# Fitting a nanobody to an acylphosphatase

The surface covered by this nanobody is a largely helical patch on an acylphosphatase from Bacillota. It offers exposed aromatic rings, a leucine and several arginines, with loops and a strand at its margins. Nothing here was measured: the structures and the outcomes were all computed.

Target sequence: MVLRYHMLVSGLVQGVGFRYFVWQNALRLHLTGWVKNLDSGDVELEAEGPADQLDTFIKQVEKGSRFSRVEFVKVDAIEPTHSHSFEILN

Starting nanobody: QVQLVESGGGLVQPGGRLRLSCAASGFTSLPDGMQWYRQSPGTERELVAAILMNSPFTDYGDSVKGRFTISRDNAKTTVYLEMNSLKPEDTATYYCSAFLNGVDYWGRGTQVTVSS

Residues are numbered sequentially along each chain, rather than by an antibody scheme. In the starting model, the nanobody's CDR2 lay against target Y20, W23 and I88, CDR1 reached Y20, W23 and L27, and CDR3 covered W23, Q24, L27 and R28. Framework residues met target R66 and F67.

Every mutation was made in the nanobody. Each mutant was built from, and compared with, the best design so far, called the incumbent.

## 1. G102D

G102, in CDR3, only grazed target R28. With aspartate there, predicted binding was much weaker, and the model found no reliable pose. An acid beside an arginine looks attractive, but the loop may have depended on glycine's small size or backbone freedom.

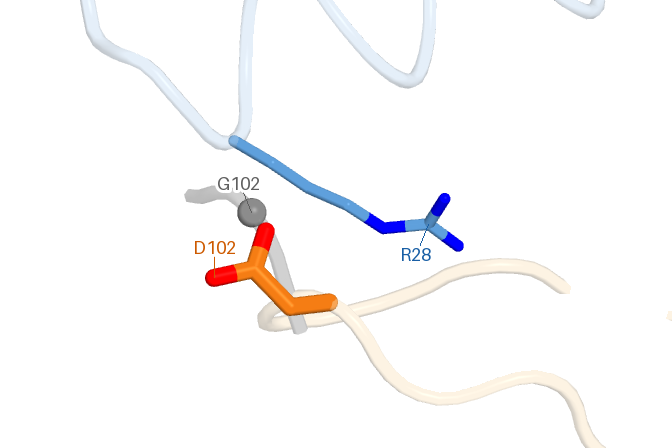
G102D near target R28, with the old side chain in gray, the new one in orange and target residues in blue. Throughout, dashed lines are the polar contacts of just the one model drawn; a bond that most other predictions lack is treated as absent in the text.

## 2. L52E

L52, in CDR2, rested against target Y20, W23 and I88. The glutamate mutant was a far poorer predicted binder, with no dependable placement on the target. Those three residues form a hydrophobic patch, where burying a charge was probably costly.

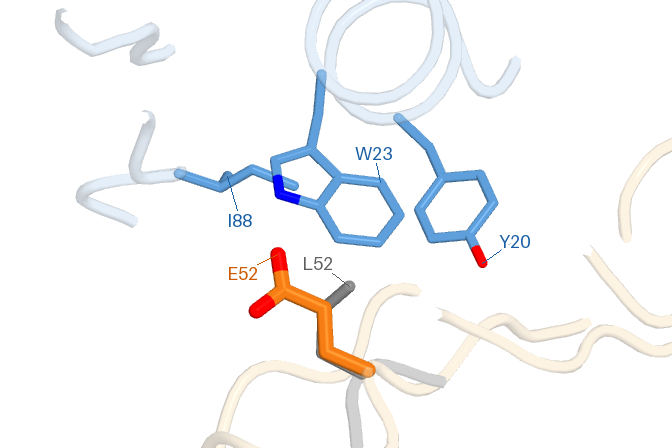
L52E with target Y20, W23 and I88.

## 3. G33L

G33, in CDR1, made only faint contact with target Y20 and W23. Leucine left predicted binding much weaker and the pose uncertain. Although leucine generally suits aromatic neighbors, there may have been too little room for it.

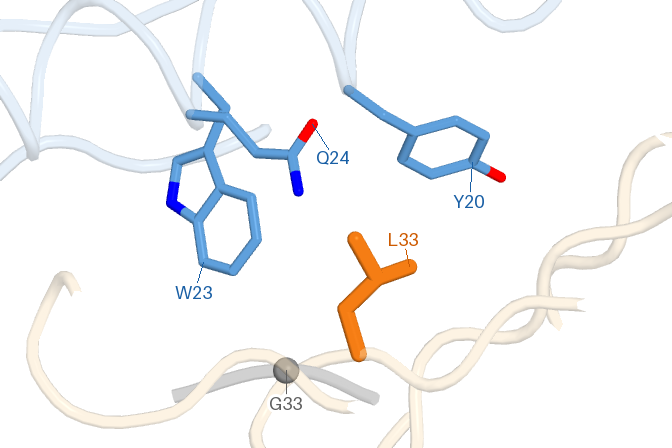
G33L beside target Y20, W23 and Q24.

## 4. D104I

D104, in CDR3, formed a salt bridge with target R28. Swapping it for isoleucine gave a far poorer predicted binder that could not be placed with confidence. Isoleucine cannot pair with arginine's charge, so the bridge was plausibly an important anchor.

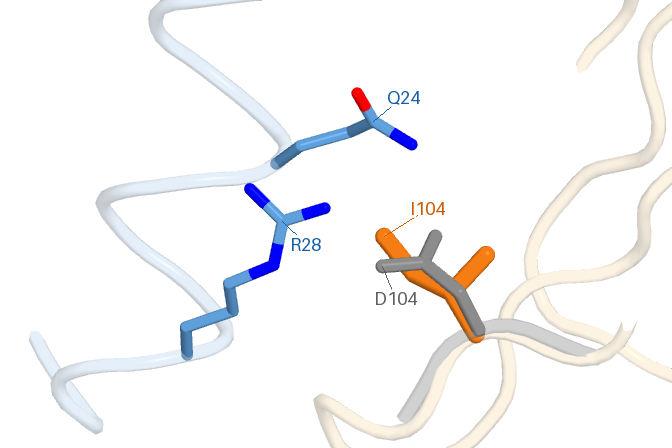
D104I laid onto the earlier design's pose, with target Q24 and R28.

## 5. Q35F

Q35, in CDR1, both hydrogen-bonded to target Y20 and packed against it. Predicted binding was weaker with phenylalanine.

The ring kept the packing but lost the hydrogen bond. Elsewhere, nanobody D59 gained a salt bridge to target R19, and the G102 backbone gained a hydrogen bond to target R28. These apparently did not compensate for replacing the amide.

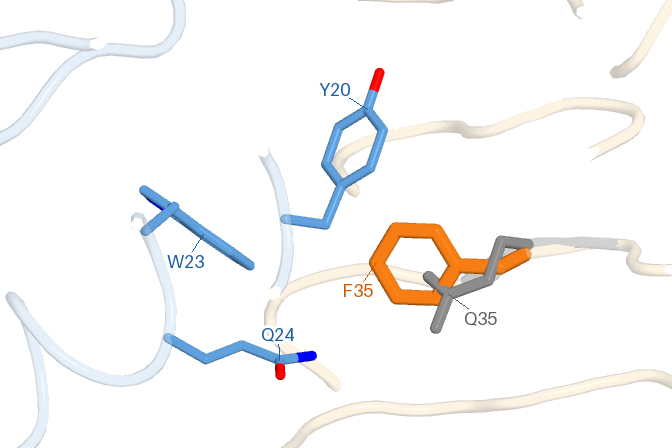
Q35F with target Y20, W23 and Q24, the old binder laid onto the new pose.

## 6. L52I

Leucine 52, seated on target Y20, W23 and I88, was exchanged for its isomer. The mutant was a better predicted binder and became the incumbent.

I52 touched the same three residues, so the contacts alone do not explain the gain. Isoleucine branches closer to the backbone, which may have improved the fit while preserving the hydrophobic character.

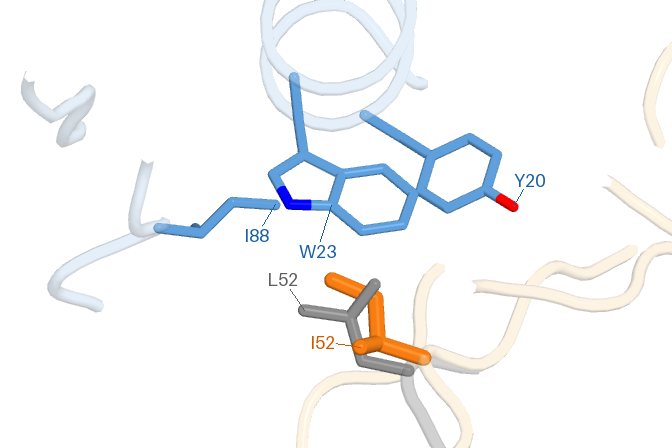
L52I against target Y20, W23 and I88.

## 7. G33N

Asparagine replaced the glycine that skimmed target Y20 and W23. Predicted binding came out far weaker, and no convincing pose emerged. A polar side chain had now fared like the similarly sized leucine, suggesting that the trouble was bulk.

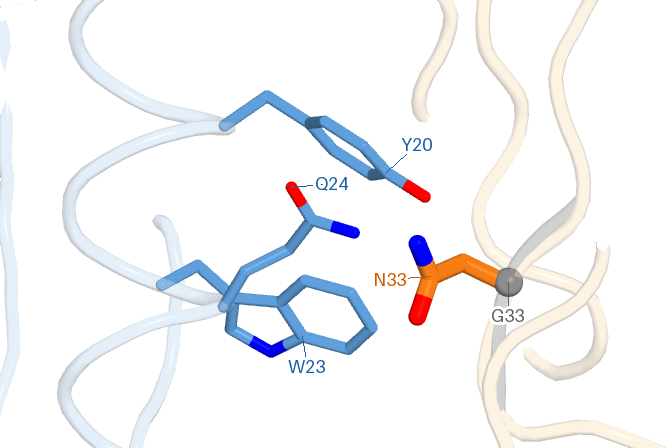
G33N laid onto the earlier design's pose, with target Y20, W23 and Q24.

## 8. D59Y

D59, in CDR2, lightly touched target G17 and R19. Tyrosine made predicted binding stronger, and this mutant, carrying I52 and Y59, took over as incumbent.

Y59 packed against target V16 and G17, while nanobody E46 lost its contact with target F67. A broad ring probably covered the valine and the exposed glycine backbone better than a short, charged side chain could.

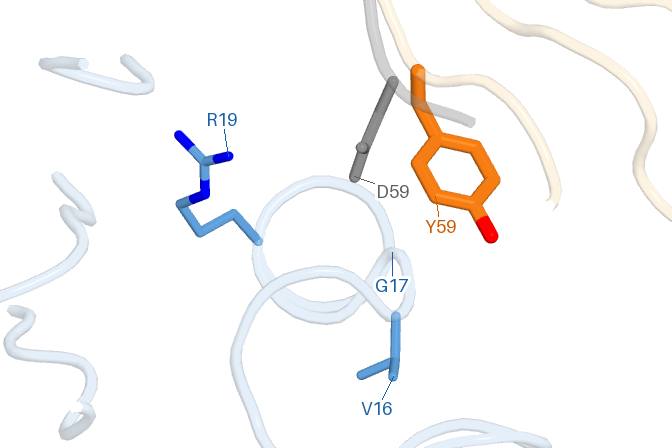
D59Y near target V16, G17 and R19.

## 9. G102Q

In the incumbent, G102 brushed target L27 and R28. Putting glutamine there produced a poorer predicted binder.

Q102 packed against target R28 and H30, so added contact did not translate into improvement. As with aspartate, giving up glycine may have strained or crowded the loop.

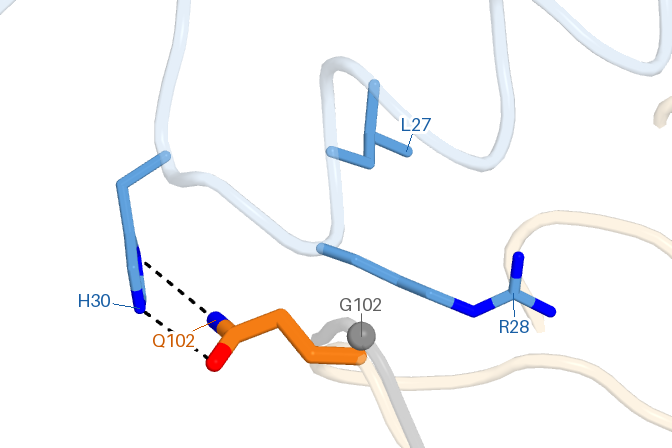
G102Q with target L27, R28 and H30.

## 10. Q35Y

Q35 was still hydrogen-bonded to target Y20 when it was changed to tyrosine. The result was much weaker predicted binding, without a trustworthy pose. Tyrosine can form hydrogen bonds, but its rigid ring likely could not reproduce glutamine's geometry. Neither aromatic replacement had suited this position.

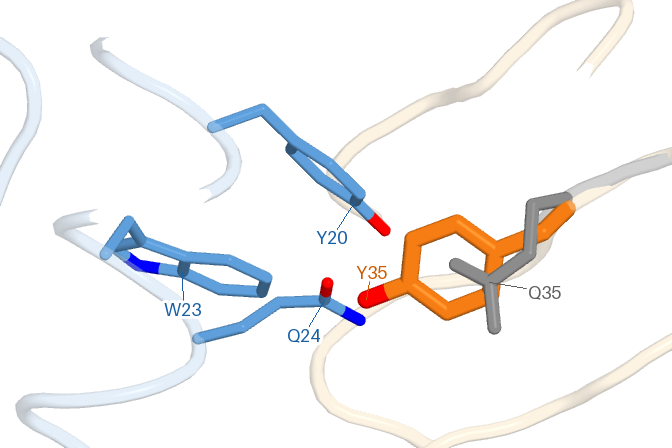
Q35Y laid onto the earlier design's pose, with target Y20, W23 and Q24.

## 11. F99N

F99, in CDR3, spread across target W23, Q24, L27 and R28. The asparagine mutant was a poorer predicted binder.

N99 retained only glancing contact with target L27 and R28. A small polar group presumably left bare much of the helix face that the ring had covered.

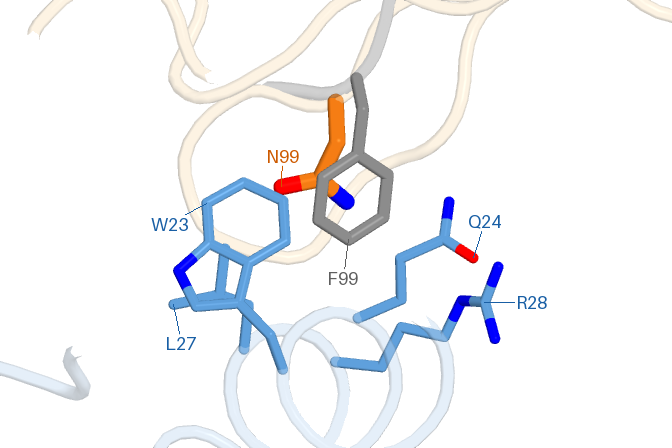
F99N facing target W23, Q24, L27 and R28.

## 12. F99Q

The same phenylalanine, lying over target W23, Q24, L27 and R28, was changed to glutamine. Predicted binding was again weaker.

Q99 hardly reached target W23 and Q24, although nanobody Q35 picked up a hydrogen bond to Q24. The longer amide seemed to be no substitute for a flat hydrophobic surface.

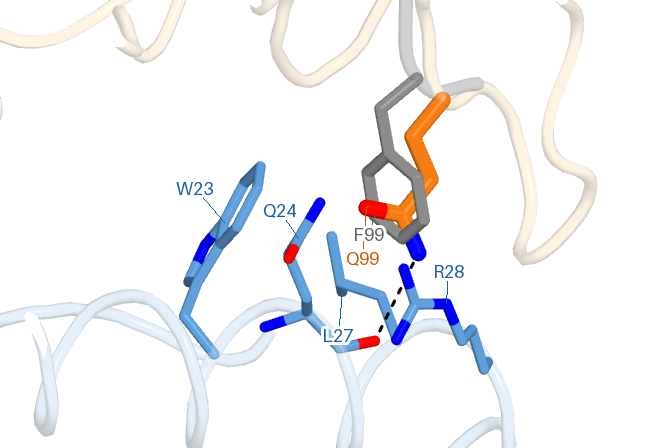
F99Q facing target W23, Q24, L27 and R28.

## 13. G33M

Methionine went in at G33, which just touched target Y20 and W23. This was a much poorer predicted binder, and its position on the target was unresolved. Even a flexible, unbranched side chain appeared too large for the space.

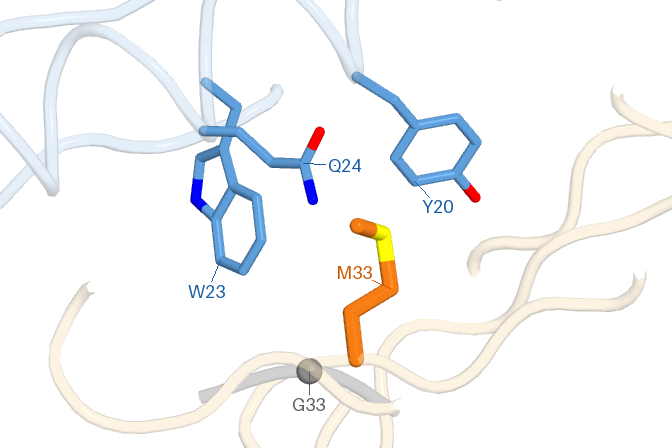
G33M beside target Y20, W23 and Q24.

## 14. G33A and N54R

This mutant combined alanine at G33, on the fringe of target Y20 and W23, with arginine at CDR2's N54, which had no consistent target contact. Together they gave stronger predicted binding, and both were carried into the new incumbent.

A33 packed against target Y20 and W23, whereas R54 still had no steady partner. Nanobody Q35 gained a hydrogen bond to target Q24, and framework L47 came to rest on target Y20. A methyl group may have filled a gap too small for leucine, asparagine or methionine. Neither mutation was tested alone, however, so the credit cannot be assigned.

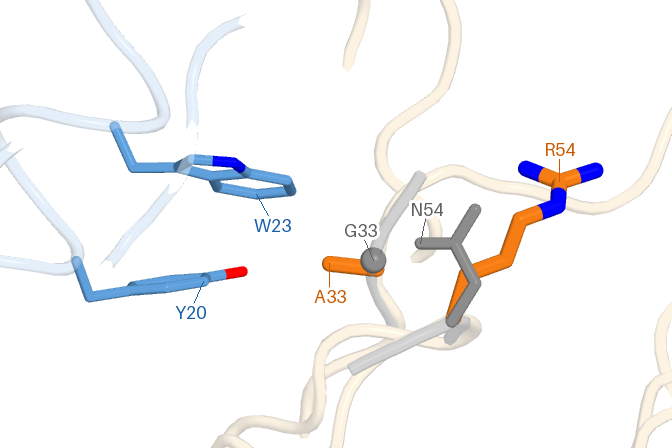
G33A and N54R, shown with target Y20 and W23.

## 15. A50P and I52R

Two CDR2 residues changed together: A50, which lay against target Y20, and I52, which contacted target Y20, W23 and I88. Predicted binding was far weaker for the pair.

P50 kept its contact, while R52 held target W23 and I88 but lost Y20. Nanobody F57 added packing against target R19. A charge on the hydrophobic patch may have hurt, as with glutamate, or proline may have distorted the backbone. The two effects could not be separated.

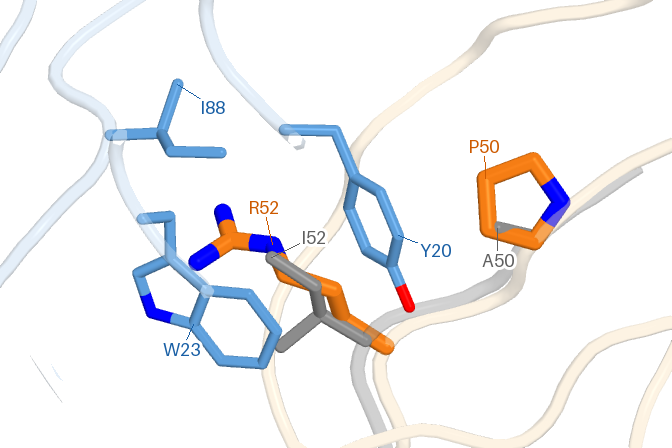
I52R and A50P with target Y20, W23 and I88.

## 16. G102L

G102, at the edge of target L27 and R28, was replaced with leucine. A much poorer predicted binder resulted.

L102 packed against target L27 and H30, but nanobody D32 lost target L27, and both Q35's hydrogen bond and F99's packing with target Q24 disappeared. The new side chain seemed to unseat its neighbors. Acidic, polar and hydrophobic replacements had all trailed glycine.

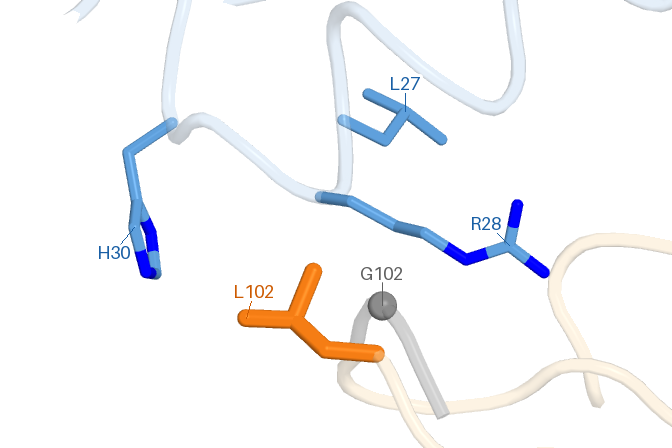
G102L with target L27, R28 and H30.

## 17. Y59R

Y59 covered target V16 and G17. With arginine in its place, predicted binding became much weaker.

R59 touched target G17 and Y20 but not V16. Nanobody Q35 and L47 both lost their packing on target Y20, and Q35 lost its hydrogen bond to target Q24. Tyrosine had now outdone residues of either charge, suggesting that this loop favored a neutral ring.

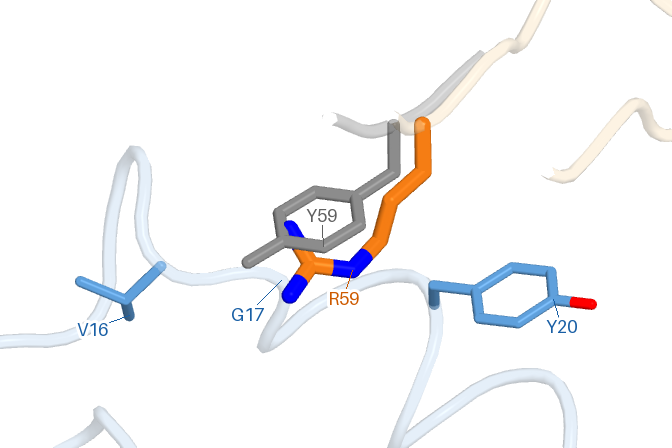
Y59R near target V16, G17 and Y20.

## 18. F99K

Lysine took the place of F99, the ring spanning target W23, Q24, L27 and R28. The mutant was a far poorer predicted binder.

K99 packed only against target Q24, and the salt bridge from nanobody D104 to target R28 was lost. Besides giving up the ring, lysine brought a positive charge near R28, which may explain why it did so badly.

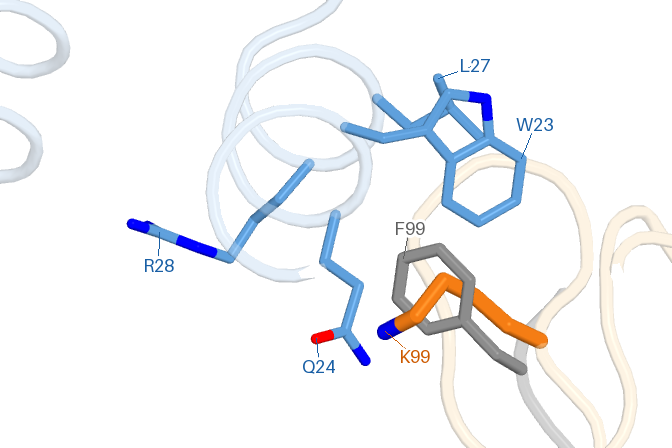
F99K facing target W23, Q24, L27 and R28.

## 19. A50L and F99L

Leucine replaced both A50, next to target Y20, and F99, atop target W23, Q24, L27 and R28. Predicted binding was much weaker, and the model settled on no credible pose. Crowding at position 50, reduced coverage at position 99, or both could have been responsible.

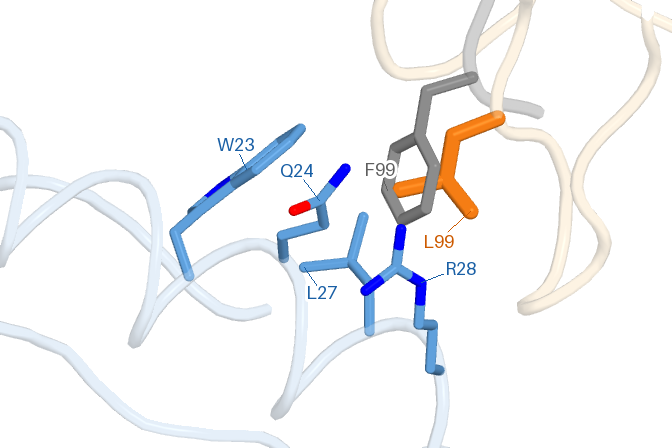
F99L with target W23, Q24, L27 and R28.

## What this target wants from a binder

The best design overall was mutant 14, carrying G33A, L52I, N54R and D59Y. It was a far better predicted binder than the starting nanobody, and its interface was modelled with confidence.

Final nanobody: QVQLVESGGGLVQPGGRLRLSCAASGFTSLPDAMQWYRQSPGTERELVAAIIMRSPFTYYGDSVKGRFTISRDNAKTTVYLEMNSLKPEDTATYYCSAFLNGVDYWGRGTQVTVSS

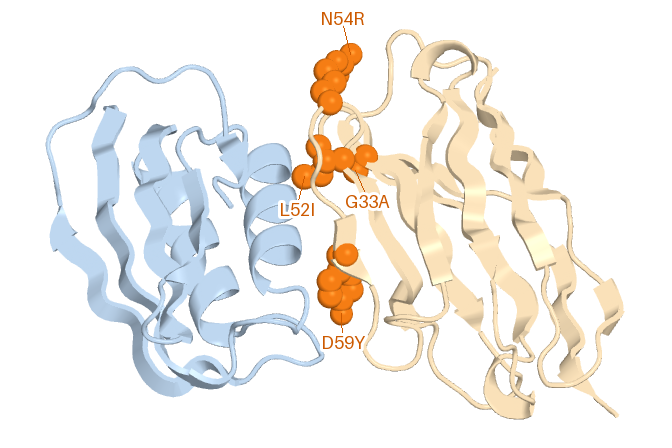
The whole final complex, with the target in pale blue, the nanobody in pale orange and side chains that differ from the start as orange spheres.

The predictions favored close packing around target Y20 and W23. Nanobody A33, Q35, L47, A50, I52 and F57 all met Y20, while D32, A33, I52 and F99 met W23. Position 52 did best with isoleucine, which, like F57, also reached target I88. At position 33, alanine was the only replacement tolerated, though it was tested only alongside N54R.

On either side of this core, the predictions favored aromatic rings: tyrosine at 59 over target V16 and G17, and phenylalanine at 99 across target W23, Q24, L27 and R28. They also favored two polar anchors, glutamine at 35 to hydrogen-bond with target Y20 and Q24, and aspartate at 104 to pair with target R28.

The predictions argued against anything larger than alanine at 33, rings at 35, charges at 52, 59 or 99, amides at 99, and giving up the acid at 104. They favored leaving glycine at 102, where even replacements that added contacts weakened predicted binding.